# Designing a minibinder for a cyanobacterial peptidase M48 protein

The target was a peptidase M48 domain-containing protein from Cyanophyceae.

Target sequence: MLASSESSDAFIRGSDYLRAVRQLAVQPGMIEVTENIDSRIRICTWIGNNIDVINAELQTCLEACHSCFHPQERREMQILAAPLAEGLGVDAFCNISAEPRALVIDVGRIYPQDWLSIVAHEYAHAHLGYPGHDRNFLAILEHLCLGLGLEPPQVKKFNQSDRESWLRNWPHCTPRPDPLAFWCGQT

Starting binder sequence: GSEMEHYLFLIALGDFIDKLSIRGQKIVSRALYKAMARARREGRSIRDIYFLAEVILEEVRKENEELYRRLRPYLEDFLRRLKEAAAR

Predicted structure:
Amino acid sequence: MLASSESSDAFIRGSDYLRAVRQLAVQPGMIEVTENIDSRIRICTWIGNNIDVINAELQTCLEACHSCFHPQERREMQILAAPLAEGLGVDAFCNISAEPRALVIDVGRIYPQDWLSIVAHEYAHAHLGYPGHDRNFLAILEHLCLGLGLEPPQVKKFNQSDRESWLRNWPHCTPRPDPLAFWCGQT
Amino acid sequence: GSEMEHYLFLIALGDFIDKLSIRGQKIVSRALYKAMARARREGRSIRDIYFLAEVILEEVRKENEELYRRLRPYLEDFLRRLKEAAAR
Repeated sequence: MLASSESSDAFIRGSDYLRAVRQLAVQPGMIEVTENIDSRIRICTWIGNNIDVINAELQTCLEACHSCFHPQERREMQILAAPLAEGLGVDAFCNISAEPRALVIDVGRIYPQDWLSIVAHEYAHAHLGYPGHDRNFLAILEHLCLGLGLEPPQVKKFNQSDRESWLRNWPHCTPRPDPLAFWCGQT
Repeated sequence: GSEMEHYLFLIALGDFIDKLSIRGQKIVSRALYKAMARARREGRSIRDIYFLAEVILEEVRKENEELYRRLRPYLEDFLRRLKEAAAR
């Protein structure tokens, strides 16, 4: 019986996709590349079959964030899902040096009900054009929360250091337990 | 199995591609797509890694002789090792 061309073509599409995302990362090592052969086959194949649907949902989140601002205030942005390297300790990042500015979201770490909040966090970085969780970040994030119907961060009782730490870890979501299993198509 | 050999070949090729400039990556990736398209047109299995390697090398050579000279020993060594492992 002929090999399934869908499986092999999907693997190639997923491999090409991850290669492209690595070029959008601040450093290529931010994107997960497992050494386990079976996992690599599963991840690339699952991405090749499924990533467009996931990215369409993330694009909806991005467009909702854009709608909180007048067109002349908006920055050009792109959004993509990808597995992030285990050692990074983050669920998402923004590359403000990319054109368009790139938001990369590890949906294997984040339940769908929390995607909009995570996207709003990275959007605020991309909107400002610089990193950090200062007063300007808070103002943009509060504006986004009001426009999106999200509860704003509760930071009034914190000094600057504690506020920045709280915002860095915002939103405070329950993590998905096994990101690799998600990307292998097992959860 | 021949399915696993196909994936191992694609992984090995991808590892080579990952080390290239953006232009080099496009050349080798396009060569792979052309090789698979040729296999389909000729009624050959897209899992025939010896045929794929032959066509890939042909297509890369047309575009970049230096890249061909780097790719050829890499693929020939991979295929030799794979054949030796299968013969045990």

All structures and outcomes described here were computed, not measured, and real binding may differ.

## Polar contacts around target Arg19 and Ser8

Round 1 introduced Q25W in the binder's second helix, where Gln25 lay against target Arg19 and hydrogen-bonded to target Gln23. The mutation shifted predicted binding very unfavorably. Trp25 rested on target Arg19 and Ala20 but made no bond to Gln23, suggesting that a bulky ring was a poor exchange for the polar amide. The starting design remained the template, the best design so far and the basis for the next mutation.

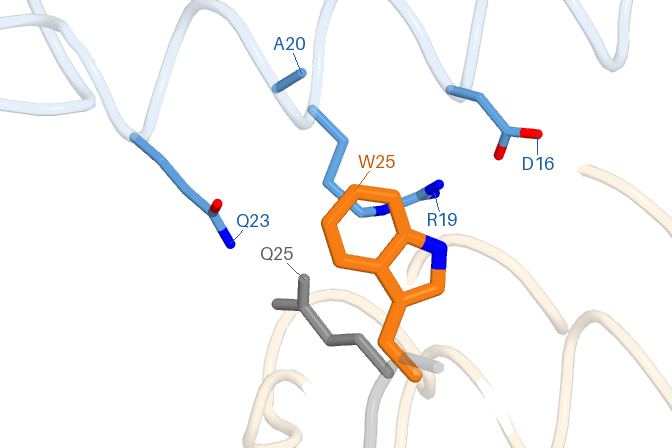
Q25W beside target Arg19, Ala20 and Gln23, with the old side chain in gray, the new one in orange and target residues in blue. Only one of the repeated predictions is pictured each time, with dashes for its possible hydrogen bonds; the text counts only contacts that most of the models share.

Round 2 made H6L in the first helix, where His6 touched and hydrogen-bonded to target Ser8. Afterward, the binder was expected to hold the target far more loosely than the template did. The variant could not be placed reliably, but leucine's side chain cannot form hydrogen bonds, which may explain the loss.

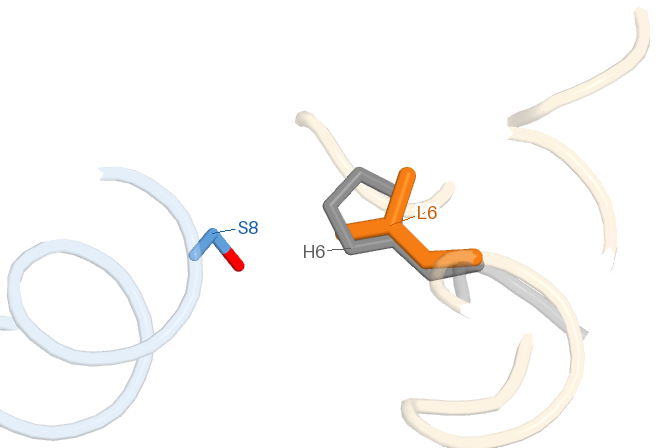
H6L beside target Ser8.

## Along the binder's first helix

Round 3 tested I11M, replacing an isoleucine nestled against target Phe11 and Ile37. Modelled binding was severely impaired. With no dependable structure for the variant, one can only infer that this hydrophobic patch preferred a compact, branched side chain to a longer, flexible one.

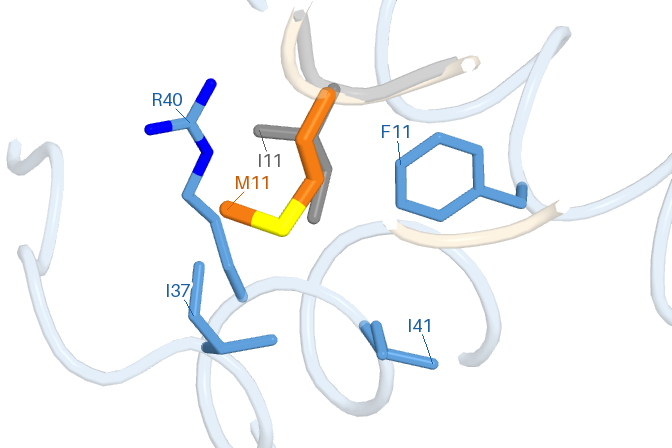
I11M overlaid on the template's pose, near target Phe11 and Ile37.

In round 4, D18Y replaced an aspartate that formed a salt bridge with target Arg19. Placed in the template, it moved predicted binding sharply for the worse. The new contacts were uncertain, although a neutral tyrosine would have given up the charge pairing, a plausible cause.

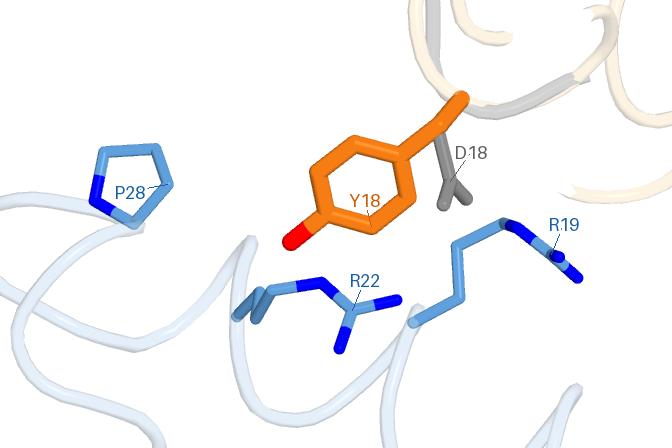
D18Y overlaid on the template's pose, near target Arg19, Arg22 and Pro28.

Round 5 made Y7G. Binder Tyr7 hydrogen-bonded to target Ser7 and leaned on target Phe11 and Ile41. The mutant was predicted to grip the target much more weakly than the template, which was still the starting design. No trustworthy arrangement emerged. Removing the ring probably left hydrophobic surface uncovered, and glycine may also have destabilized the helix.

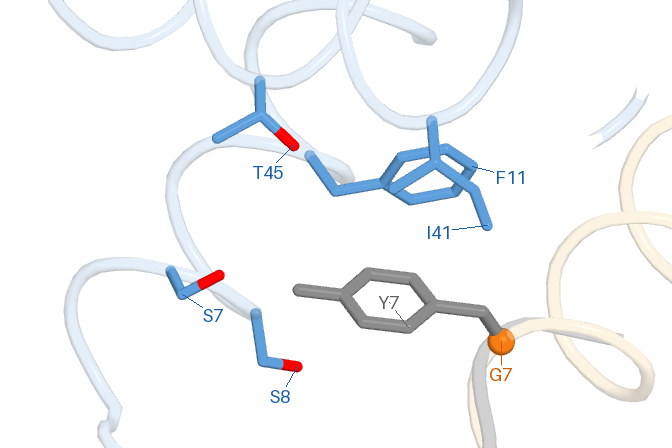
Y7G overlaid on the template's pose, near target Ser7, Phe11 and Ile41.

Round 6 tested G14Y at a glycine that only grazed target Arg19. In predicted binding, the variant was improved, and it became the template. Tyr14 reached target Ser15 and Asp16, hydrogen-bonding to the latter. Binder Gln25 also gained a hydrogen bond to target Arg19, while binder Asp18 lost its salt bridge to that residue. The added contacts apparently outweighed the loss.

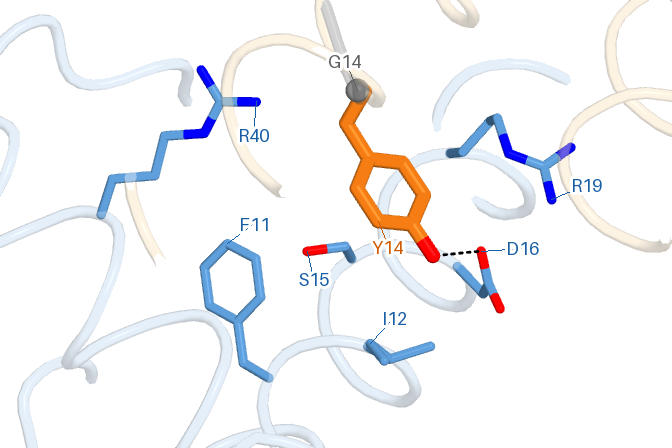
G14Y among target Ser15, Asp16 and Arg19.

## The surface around target Ile12

Round 7 introduced Y33W in the second helix. Tyr33 sat against target Ile12 and Asp16 and hydrogen-bonded to the aspartate. The mutation left computed binding about where it was and was not kept. Trp33 spread across target Asp9, Ile12 and Arg13 and preserved the bond to Asp16, which also gained one from binder Ser29. These contacts did not explain why the broader coverage brought no clear benefit.

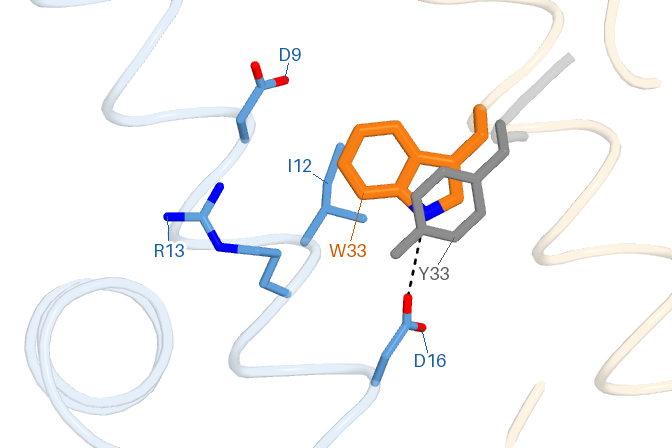
Y33W beside target Asp9, Ile12, Arg13 and Asp16.

Round 8 combined L10Q, D15S and R40M. In the first helix, Leu10 touched target Phe11 and Ile12, and Asp15 formed a salt bridge with target Arg40. The binder's own Arg40, in the second helix, paired with target Asp9. With these mutations, the expected hold on the target was far looser than the template's. No reliable complex was obtained. Losing a hydrophobic contact along with the charge pairs probably hurt, but this round could not apportion the blame.

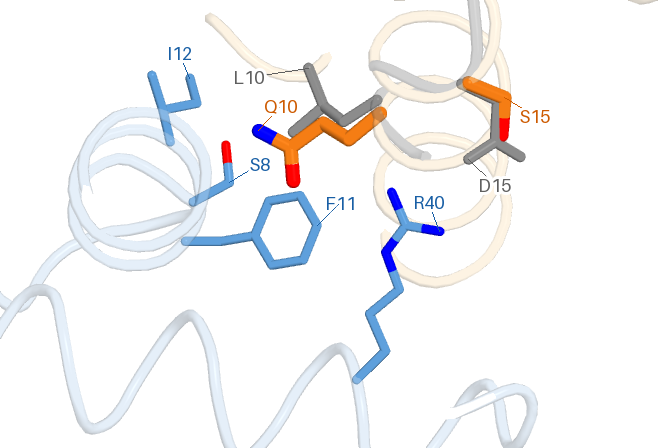
L10Q and D15S overlaid on the template's pose, near target Phe11, Ile12 and Arg40.

## The binder's loop and the helices before it

Round 9 made R47Y in a binder loop, where Arg47 had no consistent contact with the target. Modelled binding was improved, and Tyr47 joined Tyr14 in the template. The new ring only brushed target Ser4 and Ser5, so its contacts offered little explanation for the gain.

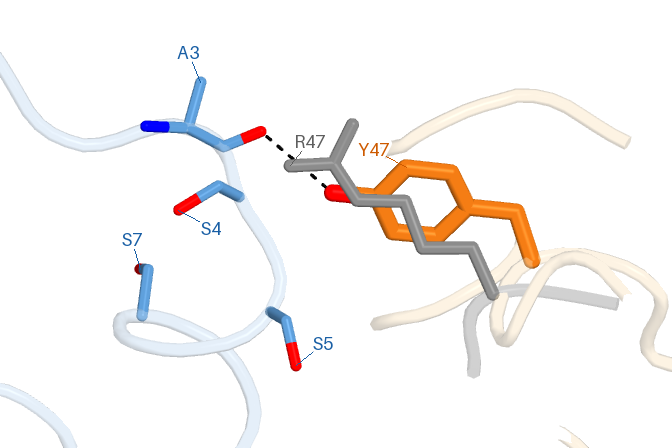
R47Y near target Ala3, Ser4, Ser5 and Ser7.

Round 10 combined Y14G, I17M and Y33W. Binder Tyr14 touched target Ser15 and Asp16, binder Ile17 lay against target Arg19, and binder Tyr33 met target Ile12 and Asp16. Both tyrosines hydrogen-bonded to that aspartate. Together, the mutations shifted predicted binding favorably, and all were carried forward.

The backbone of the restored Gly14 hydrogen-bonded to target Arg19, Met17 lay along the same arginine, and Trp33 covered target Asp9, Ile12 and Arg13. Binder Asp18 regained its salt bridge to Arg19 as binder Gln25 lost its hydrogen bond there, and binder Ser29 now bonded to target Asp16. No single mutation could be credited. Since Tyr14 had helped earlier and Y33W alone had been neutral, their effects probably depended on the surrounding residues.

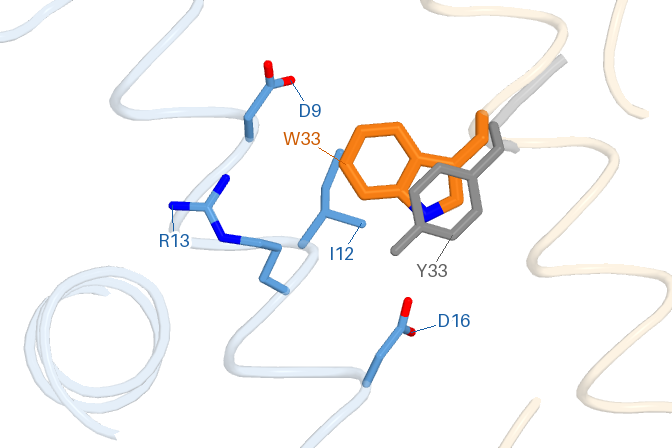
Y33W with target Asp9, Ile12, Arg13 and Asp16.

Round 11 tested Y47M. In the new template, Tyr47 hydrogen-bonded to the backbone of target Ser4. After the mutation, the binder was predicted to hold on about as tightly as before, and the template kept Tyr47. Met47 rested against Ser4 without the hydrogen bond, suggesting that this bond was dispensable.

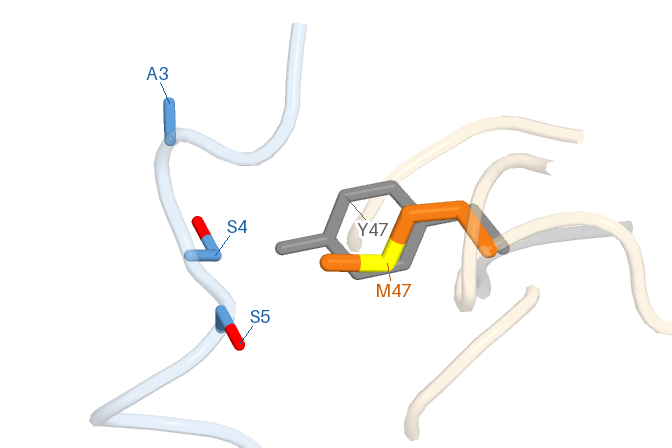
Y47M near target Ala3, Ser4 and Ser5.

## The first helix against target Arg19 and Ile41

Round 12 introduced M17K where methionine ran alongside target Arg19. The variant's computed binding was greatly impaired. Lys17 still touched the arginine and formed a salt bridge with target Asp16, but it brought positive charges close together, and binder Ser29 lost its bond to Asp16. The repulsion and the lost bond likely cost more than the salt bridge returned.

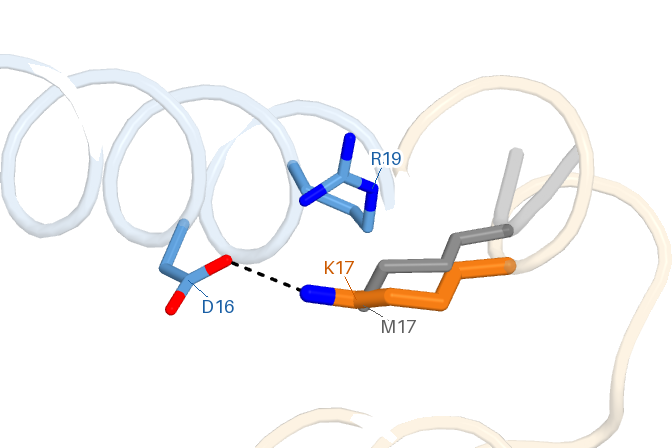
M17K beside target Asp16 and Arg19.

Round 13 made Y7I at a tyrosine that now contacted target Ser8, Phe11 and Ile41. In the template, this shifted predicted binding unfavorably. Ile7 reached only Ile41, while binder Met4 lost touch with target Ile41 and binder Ile11 with target Ile37. Taken with Y7G, this suggested that the site needed the ring's size and shape as well as its hydrophobicity.

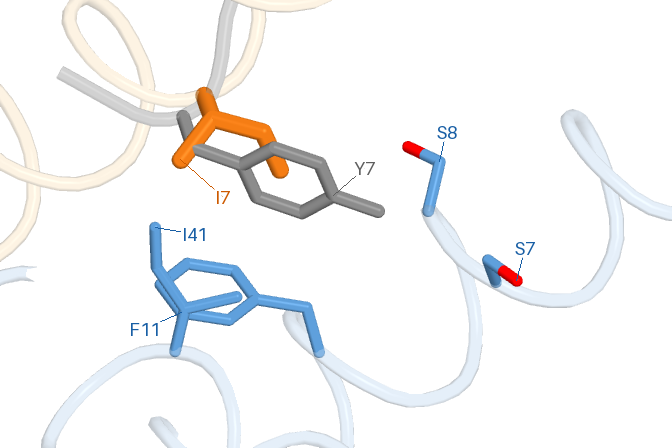
Y7I among target Ser7, Ser8, Phe11 and Ile41.

## Contacts with target Ile41, Asp9 and Asp16

Round 14 combined M4S, Y7E and R40I. Binder Met4 touched target Ile41, and binder Tyr7 lay on target Ser8, Phe11 and Ile41. Binder Arg40 paired with target Asp9 and hydrogen-bonded to the side chain and backbone of target Ser5. The resulting binder was expected to cling far less tightly than the template. Its placement was uncertain. Polar groups on a hydrophobic patch, the loss of the arginine, or both could have been responsible.

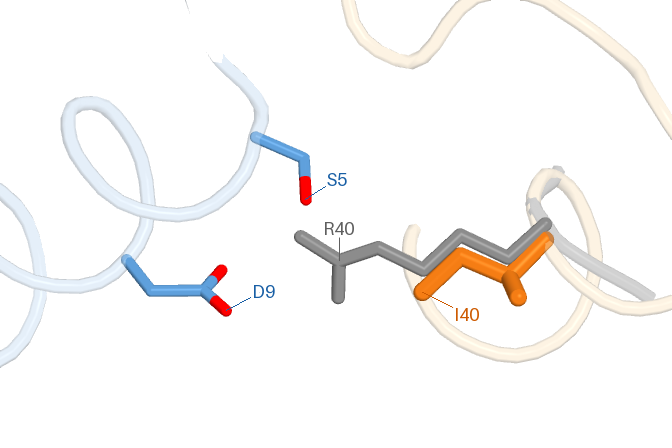
R40I overlaid on the template's pose, near target Ser5 and Asp9.

Round 15 tested R40M alone, replacing the same binder arginine that engaged target Ser5 and Asp9. Predicted binding was severely impaired. The new contacts could not be established, but methionine, though also long, lacks arginine's charge and hydrogen-bond donors. Losing that chemistry might have sufficed to explain rounds 8 and 14, although their other mutations were not thereby shown to be harmless.

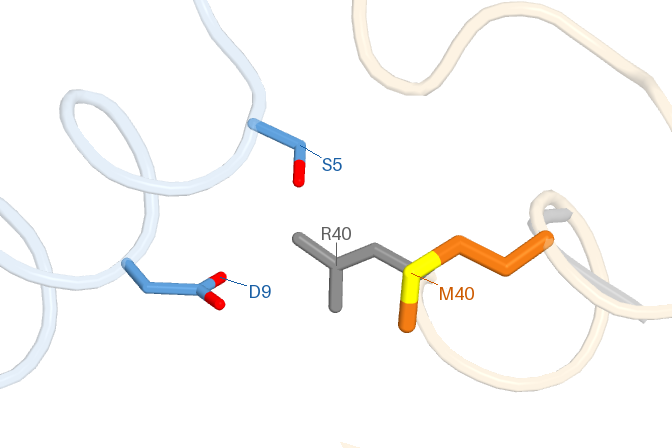
R40M overlaid on the template's pose, near target Ser5 and Asp9.

Round 16 made S29D in the second helix, where Ser29 hydrogen-bonded to target Asp16. The mutation pushed modelled binding in a strongly unfavorable direction, and the template stood. No dependable structure resulted, but swapping a hydrogen-bond donor for a negative charge beside Asp16 probably created repulsion.

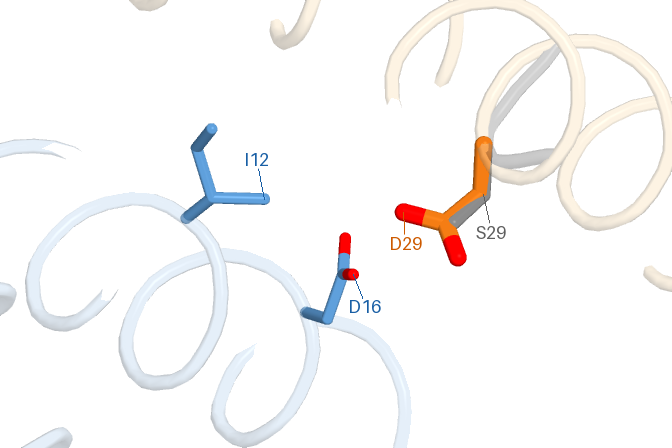
S29D overlaid on the template's pose, near target Ile12 and Asp16.

## The interface as a whole

The best design was the template from round 10. It differed from the start by I17M, Y33W and R47Y and was predicted to bind far better.

Final binder sequence: GSEMEHYLFLIALGDFMDKLSIRGQKIVSRALWKAMARARREGRSIYDIYFLAEVILEEVRKENEELYRRLRPYLEDFLRRLKEAAAR

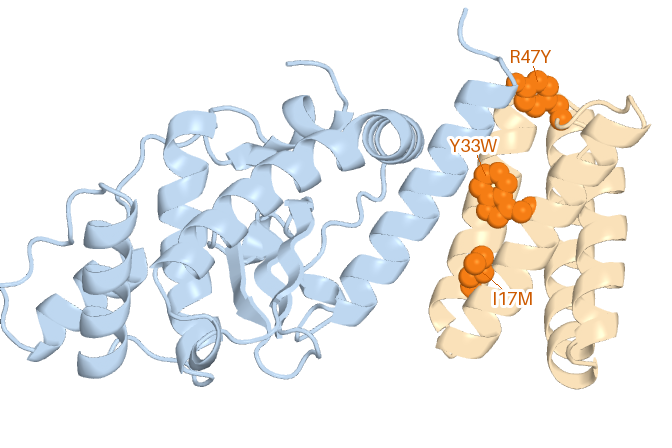
The final complex, with the target in pale blue, the binder in pale orange and side chains that differ from the start as orange spheres.

The predictions favored a binder that covered the target's hydrophobic Phe11, Ile12, Ile37 and Ile41 with well-fitted side chains. An aromatic ring at binder position 7 and a branched isoleucine at 11 fared better than their replacements. Binder Met4, Leu8, Leu10, Leu32 and Met36 also covered this surface, though none was tested alone. Position 33 accepted tyrosine or tryptophan, and loop position 47 tyrosine or methionine.

Around that surface, the predictions favored complementary polar groups: binder Arg40 facing target Ser5 and Asp9, binder Asp18 facing target Arg19 and Arg22, and binder His6 and Ser29 bonding to target Ser8 and Asp16, respectively. Binder Asp15 paired with target Arg40, but its contribution was never isolated. Beside target Arg19, the preferred binder residues were glutamine at 25 and an uncharged, hydrophobic side chain at 17, while the choice of glycine or tyrosine at 14 appeared to depend on context. The changes to avoid, by these predictions, were removing the ring at 7, trading the polar partners at 6, 18, 25 or 40 for hydrophobic ones, and placing a like charge beside target Arg19 or Asp16.